# Designing a helical minibinder against SRP19

How can a small protein grip a surface that mixes positive charge with greasy side chains and exposed backbone? Charged and polar groups need partners when water is displaced, while nonpolar groups need close cover. That is the problem at this site on the signal recognition particle 19 kDa protein (SRP19) from Nitrososphaerota.

The target sequence: MIRRNGFVIWPIYFDRALSWGKGRRVPLRLSSRSPTVEKLSRAARMLGWQVEVEAAAHPRMGWRKTGRLIVKPDKPLSKQAVIKTLAKELLEQEKRTIK

The starting binder, 87 residues long: EHEIIRIIFRIEDIIMDIIVEIARRLHNRIDKAVKKAAKLGKKAAKAAKKAAKKAKDRIDETADILYDIVDDIFDELIDIVKHHHHH

Predicted starting complex, target first:
Amino acid sequence: MIRRNGFVIWPIYFDRALSWGKGRRVPLRLSSRSPTVEKLSRAARMLGWQVEVEAAAHPRMGWRKTGRLIVKPDKPLSKQAVIKTLAKELLEQEKRTIK
Amino acid sequence: EHEIIRIIFRIEDIIMDIIVEIARRLHNRIDKAVKKAAKLGKKAAKAAKKAAKKAKDRIDETADILYDIVDDIFDELIDIVKHHHHH
Repeated sequence: MIRRNGFVIWPIYFDRALSWGKGRRVPLRLSSRSPTVEKLSRAARMLGWQVEVEAAAHPRMGWRKTGRLIVKPDKPLSKQAVIKTLAKELLEQEKRTIK
Repeated sequence: EHEIIRIIFRIEDIIMDIIVEIARRLHNRIDKAVKKAAKLGKKAAKAAKKAAKKAKDRIDETADILYDIVDDIFDELIDIVKHHHHH
């Protein structure tokens, strides 16, 4: 049996409007004003990572059905490294969309 | 080599999870204190909410700093292990 291994990544990890107590997992300098599964999926694919989007509500934010990602990086990385790298790519893509 | 890197990654994830959990618990305790203060009256509730916001902001600022410190330490540890492996 082949198990799927990947990191569960929630959009709230990157949300500038949320405190660490509400689920943010990056500092404000790496956070986004509007993190979505669509933007994060695009960021992961640009990095060459495998990504699957799931319809889900975060346990602490059950009234917000934001979805989540299952992300498998192309190299062995910690979950924190995955989160940091996604955050940087998301911010870079947001800068490019200003055009 | 790879096993050492996996252990380092696991330790980093544990430390980051601890930072998140401490921040969450402190936020919850502050929210409870505001609810108790609100039972004392409208003026007490307003004062408690203002103090709570300031305290939560400081907790978040501290967590941002701790993230950077832990991230820098573990980036350096990974680099040392990879550099040693190549030599």

The structures and the effect of each sequence change are inferred by computation, not measured. Each trial makes one change in the binder, starting from the best design so far.

## 1. p.Asp68Ala

The change p.Asp68Ala is predicted to be detrimental to binding relative to the starting design. It removes a negative charge from the binder's second helix. Neither version has a reliable placement on the target, so contacts cannot explain the loss. Asp68 stays.

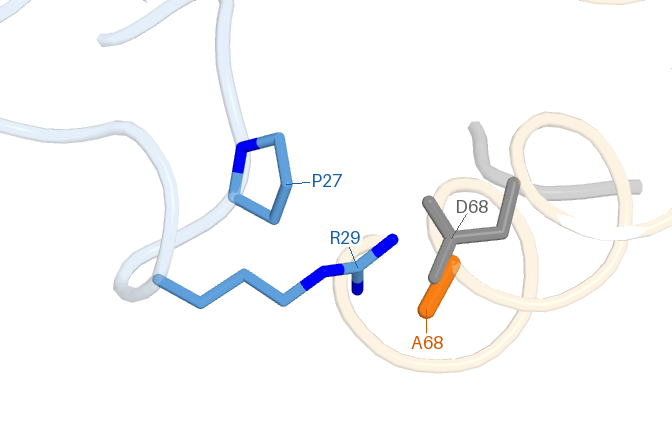
The p.Asp68Ala change, with the old side chain gray, the new one orange, and target Pro27 and Arg29 blue. Throughout, dashed lines are the polar contacts of just the one model drawn; the text goes by what most predictions agree on, which may be fewer bonds.

## 2. p.Ala63Thr

The p.Ala63Thr variant is predicted to bind far more tightly than the starting design. The binder now settles into a definite position, with Thr63, in its second helix, against target Trp20. Threonine is larger than alanine and plausibly offers the indole ring more surface to rest on. The change is carried forward.

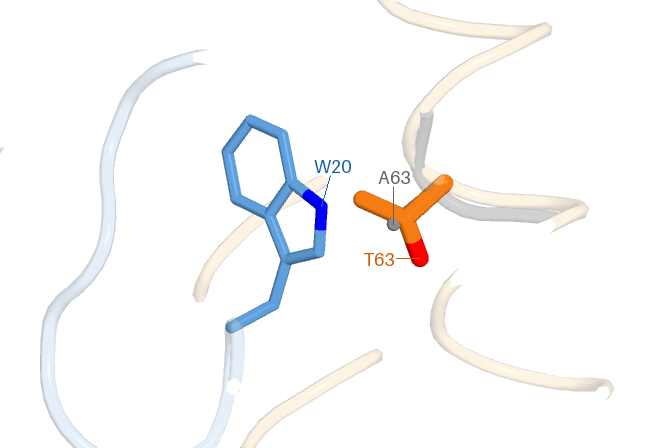
The p.Ala63Thr change beside target Trp20.

## 3. p.Asp60Gln

For p.Asp60Gln, expect far looser binding than with the best design so far. Binder Asp60, in the second helix, lies against target Ser19 and Trp20 and forms a salt bridge with target Arg24. With the longer, neutral glutamine, the binder's placement becomes uncertain, perhaps because that charge pairing is gone.

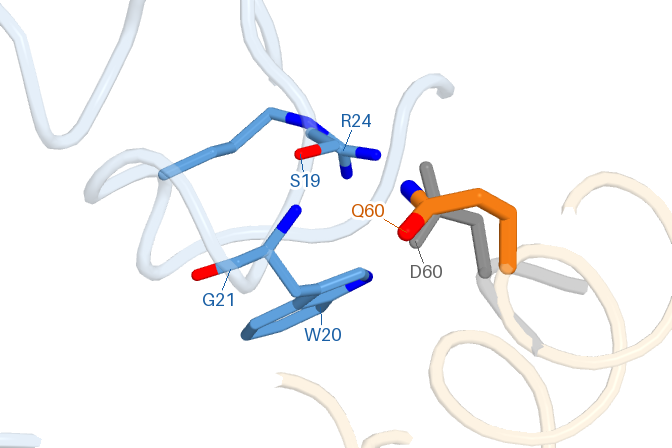
The p.Asp60Gln change with target Ser19, Trp20, Gly21 and Arg24.

## 4. p.Asp64His

The change p.Asp64His is predicted to be highly detrimental to binding. One helical turn from Asp60, binder Asp64 engages four target residues: it hydrogen-bonds to Trp20 and the Leu28 backbone, pairs with Arg24 and touches Pro27. The variant has no dependable arrangement, suggesting that a mostly neutral ring cannot sustain this network.

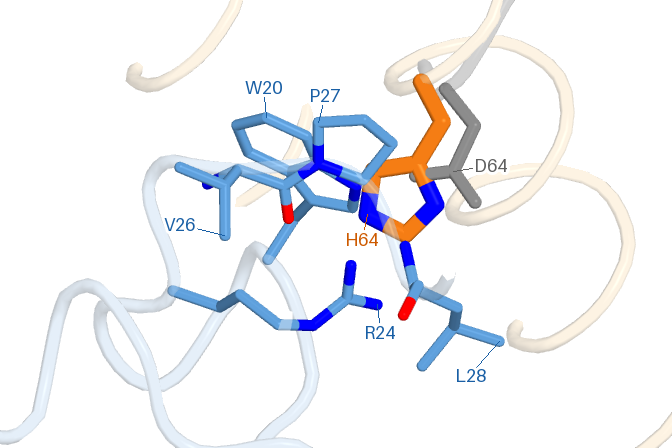
The p.Asp64His variant laid onto the earlier pose, with target Trp20, Arg24, Pro27 and Leu28.

## 5. p.Asp13Pro

The p.Asp13Pro variant is modelled as binding less tightly than the best design so far. Asp13, in the binder's first helix, hydrogen-bonds to the backbone of target Lys79 and Gln80. Proline merely rests against target Ser78, and binder Asp64 also loses its bond to target Leu28. The missing bonds probably matter, as may proline's tendency to distort helices.

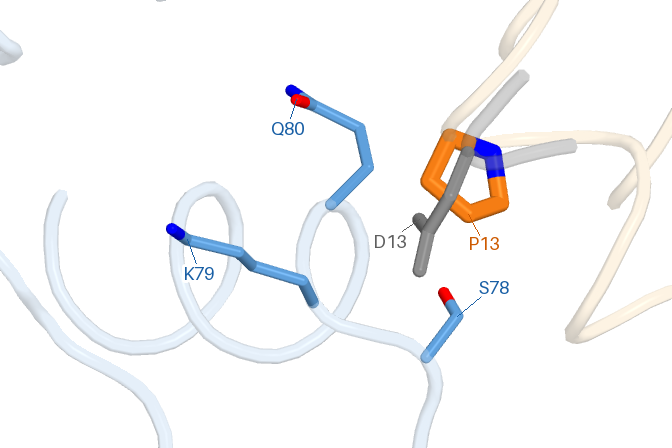
The p.Asp13Pro change with target Ser78, Lys79 and Gln80.

## 6. p.Asp60Gly

With p.Asp60Gly, the prediction is much looser binding. The salt bridge to target Arg24 and the contact with target Ser19 disappear, and glycine only grazes target Trp20. Glycine has no side chain to reach these partners, and its flexibility may also weaken the helix.

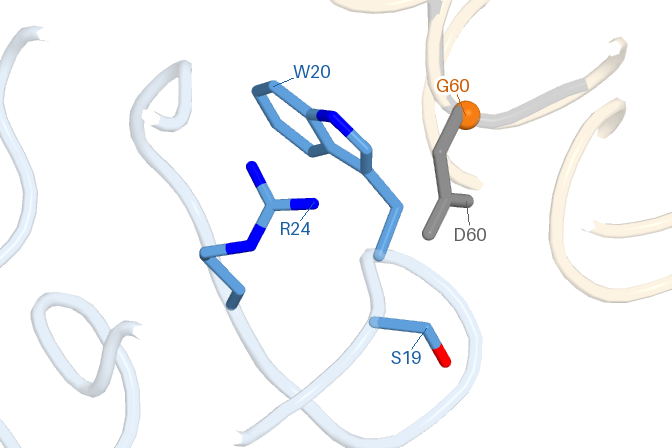
The p.Asp60Gly change with target Ser19, Trp20 and Arg24.

## 7. p.Tyr67Arg

The change p.Tyr67Arg is expected to harm binding greatly. Tyr67, in the binder's second helix, nestles against target Trp20 and Pro27, both good partners for an aromatic ring. With arginine, no trustworthy complex emerges. Losing the ring and bringing positive charge to an already basic surface could both contribute.

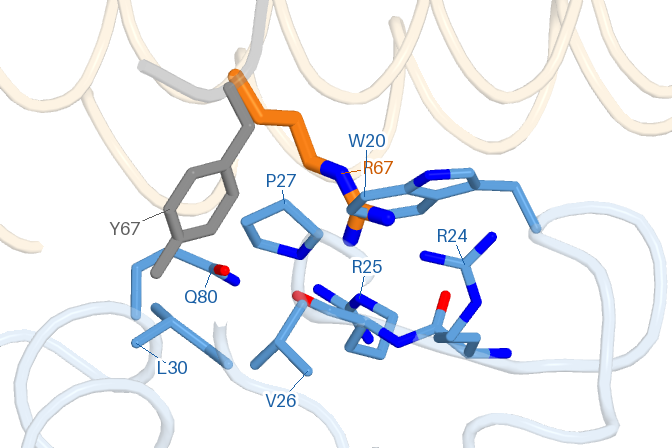
The p.Tyr67Arg variant laid onto the earlier pose, with target residues including Trp20, Arg24, Arg25 and Pro27.

## 8. p.Asp60Ile

The p.Asp60Ile variant is predicted to bind far less tightly than the best design so far. Its position on the target is unresolved. Isoleucine could in principle cover target Trp20, but nonpolar bulk apparently cannot replace aspartate's pairing with target Arg24.

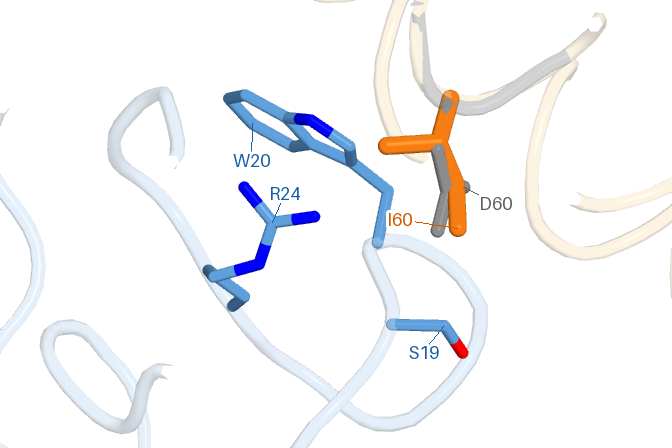
The p.Asp60Ile variant laid onto the earlier pose, with target Ser19, Trp20 and Arg24.

## 9. p.Asp60Asn

For p.Asp60Asn, expect much looser binding. This is an informative comparison, because asparagine nearly matches aspartate in shape but has no charge. The binder still loses its defined placement, which points to the salt bridge with target Arg24 as the likely reason aspartate is preferred.

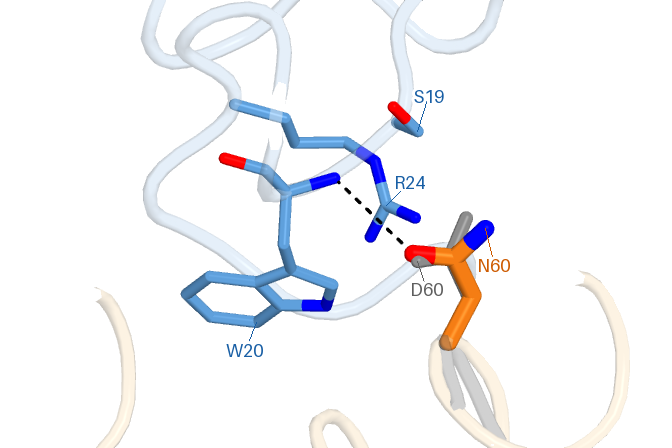
The p.Asp60Asn change with target Ser19, Trp20 and Arg24.

## 10. p.His27Gln

The change p.His27Gln is predicted to benefit binding relative to the best design so far. In the binder's first helix, His27 leans on target Gly21, whereas Gln27 hydrogen-bonds to target Ser19. The flexible amide may suit this polar spot well enough to outweigh a salt bridge lost between binder Asp17 and target Arg25. Gln27 is kept alongside Thr63.

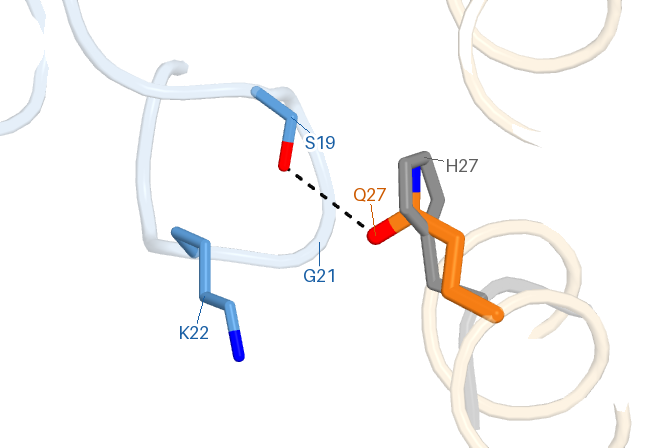
The p.His27Gln change with target Ser19, Gly21 and Lys22.

## 11. p.Asp64Tyr

The p.Asp64Tyr variant is computed to bind far less tightly than the best design so far. As with histidine here, no reliable placement remains. A large neutral ring probably fits poorly where the compact carboxylate links target Trp20, Arg24 and Leu28.

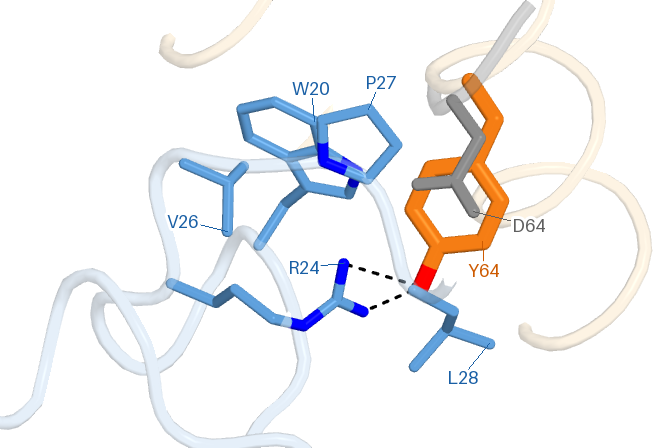
The p.Asp64Tyr change with target Trp20, Arg24, Pro27 and Leu28.

## 12. p.Arg24Trp

With p.Arg24Trp, predicted binding is about the same as for the best design so far. The binder's own Arg24, in its first helix, only brushes target Gly21. Tryptophan makes fuller contact with target Gly21 and reaches target Arg60, but the added contact brings no evident gain. The binder keeps Arg24.

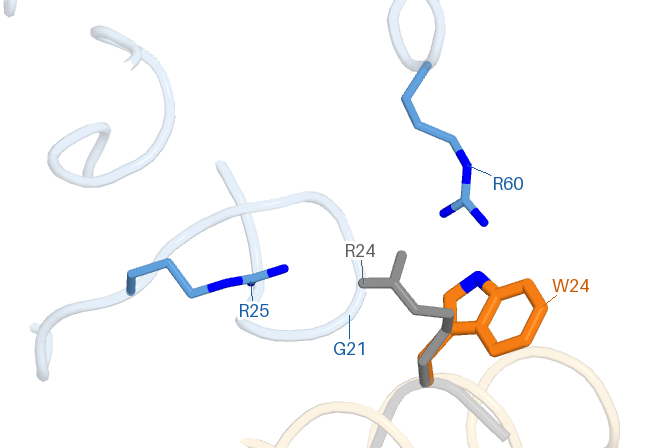
The binder's p.Arg24Trp change with target Gly21, Arg25 and Arg60.

## 13. p.Phe9Asn

The change p.Phe9Asn is expected to be beneficial for binding. Phe9, in the binder's first helix, lies along the target loop of Pro76, Leu77 and Ser78, and asparagine retains only the last two contacts. The contacts do not explain the gain, though a smaller polar group may sit more comfortably there. Asn9 is carried forward.

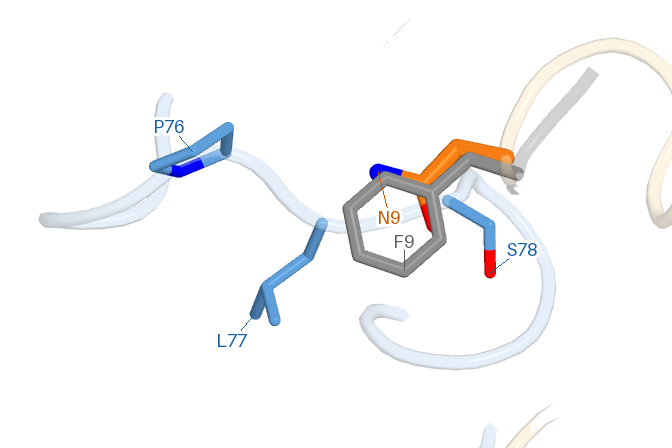
The p.Phe9Asn change with target Pro76, Leu77 and Ser78.

## 14. p.Asp60Asn

The p.Asp60Asn variant, now made with Asn9 and Gln27 present, is predicted to bind far less tightly than the best design so far. Here binder Asp60 touches target Ser19, pairs with target Arg24 and hydrogen-bonds to the target's Trp20 backbone. Asparagine again leaves the complex uncertain, so the gains elsewhere do not seem to make this charge dispensable.

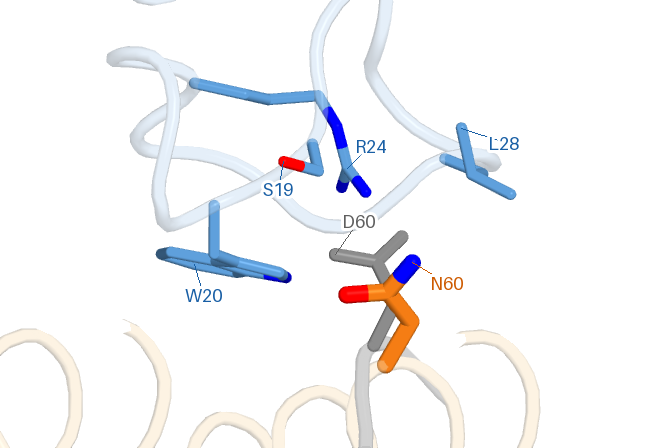
The p.Asp60Asn variant laid onto the earlier pose, with target Ser19, Trp20, Arg24 and Leu28.

## 15. p.Tyr67Trp

For p.Tyr67Trp, expect looser binding. Tryptophan keeps tyrosine's contacts with target Trp20 and Pro27 and adds target Leu30 and Lys84, while binder Gln27 gains a hydrogen bond to the target's Gly21 backbone. However, binder Asn9 leaves target Leu77, and target Ser78 loses its hydrogen bond with binder Glu12 and its contact with binder Asp13. The larger ring may shift the binder away from that loop. Tyr67 stays.

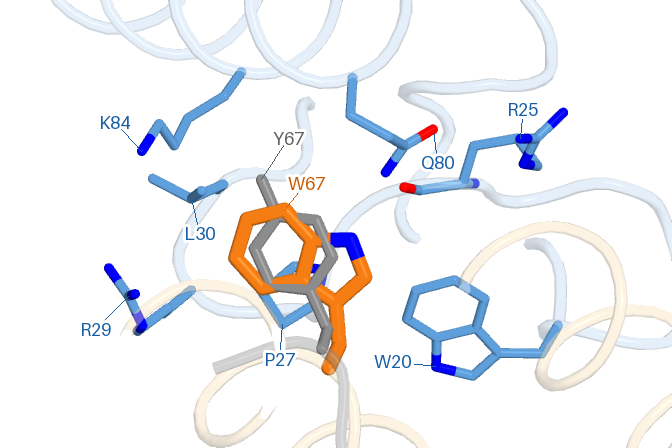
The p.Tyr67Trp change with target residues including Trp20, Pro27, Leu30 and Lys84.

## 16. p.Asp68Glu

The change p.Asp68Glu is predicted to be roughly neutral for binding. Both acids form a salt bridge with target Arg29, whose flexible side chain can presumably accommodate glutamate's extra length. Asp68 is retained.

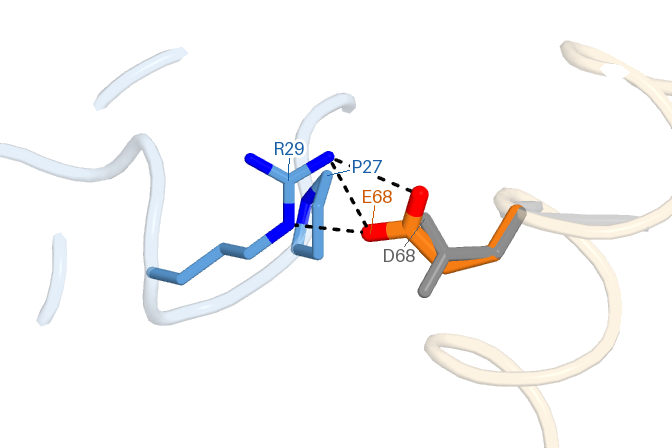
The p.Asp68Glu change with target Pro27 and Arg29.

## 17. p.Asp13Val

The p.Asp13Val variant is modelled as binding far less tightly than the best design so far. Valine only skims target Ser78 and Gln80, giving up aspartate's bonds to the backbone of target Lys79 and Gln80. Binder Asn9 also loses target Leu77, and binder Glu12 loses target Ser78 and Gln80. The target begins a helix here, where free backbone NH groups typically welcome a carboxylate, which may explain why neither valine nor proline substitutes well.

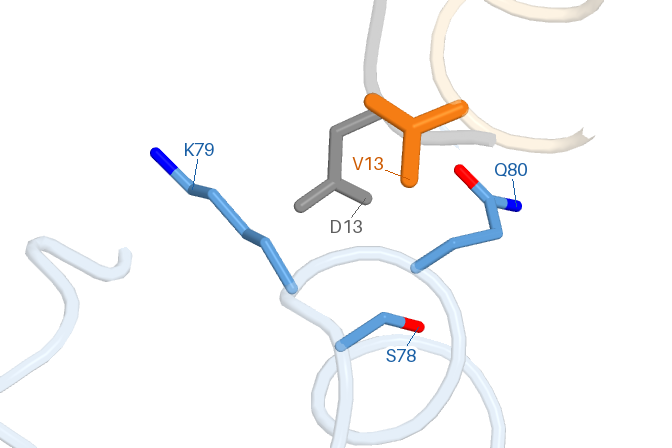
The p.Asp13Val change with target Ser78, Lys79 and Gln80.

## 18. p.Glu12Ala

With p.Glu12Ala, the prediction is far looser binding. Glu12, in the binder's first helix, hydrogen-bonds to target Ser78 and lies against target Gln80, while alanine makes no consistent contact. Binder Asp13 trades packing against target Lys79 for Gln80, and binder Asn9 loses target Leu77. Glutamate's reach probably helps hold this whole patch in place, and Glu12 stays.

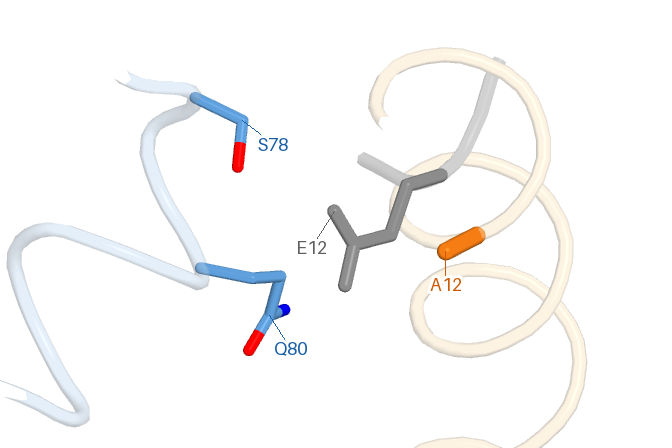
The p.Glu12Ala change with target Ser78 and Gln80.

## What the target wants from a binder

The best design overall carries p.Ala63Thr, p.His27Gln and p.Phe9Asn. It has a confidently modelled interface and is predicted to bind far better than the start.

Its sequence: EHEIIRIINRIEDIIMDIIVEIARRLQNRIDKAVKKAAKLGKKAAKAAKKAAKKAKDRIDETTDILYDIVDDIFDELIDIVKHHHHH

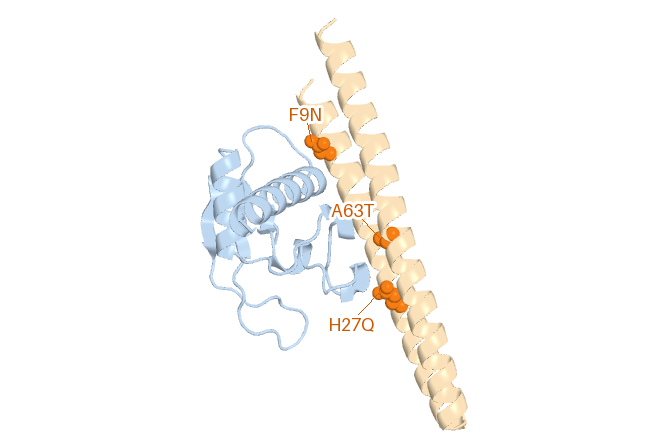
The final complex, with the target pale blue, the binder pale orange, and the side chains that differ from the start as orange spheres.

The predictions favor a binder that surrounds target Trp20 with close packing and answers the nearby positive charges with acids. Binder Thr63 and Tyr67 cover that ring, along with the untested Met16 and Val20. Threonine is preferred to alanine at position 63, and tyrosine to both tryptophan and arginine at 67. Binder positions 60 and 64 favor aspartate, paired with target Arg24, over every replacement tried. Position 68 accepts either acid opposite target Arg29, and binder Asp71 and Asp75, also untested, pair with target Lys84.

On the binder's first helix, the predictions favor Glu12 and Asp13 as hydrogen-bond partners for target Ser78 through Gln80, with neutral amides at positions 9 and 27. Binder position 24 tolerates arginine or tryptophan. They argue against removing the interface carboxylates, placing positive charge at 67, or enlarging a side chain merely to add contacts.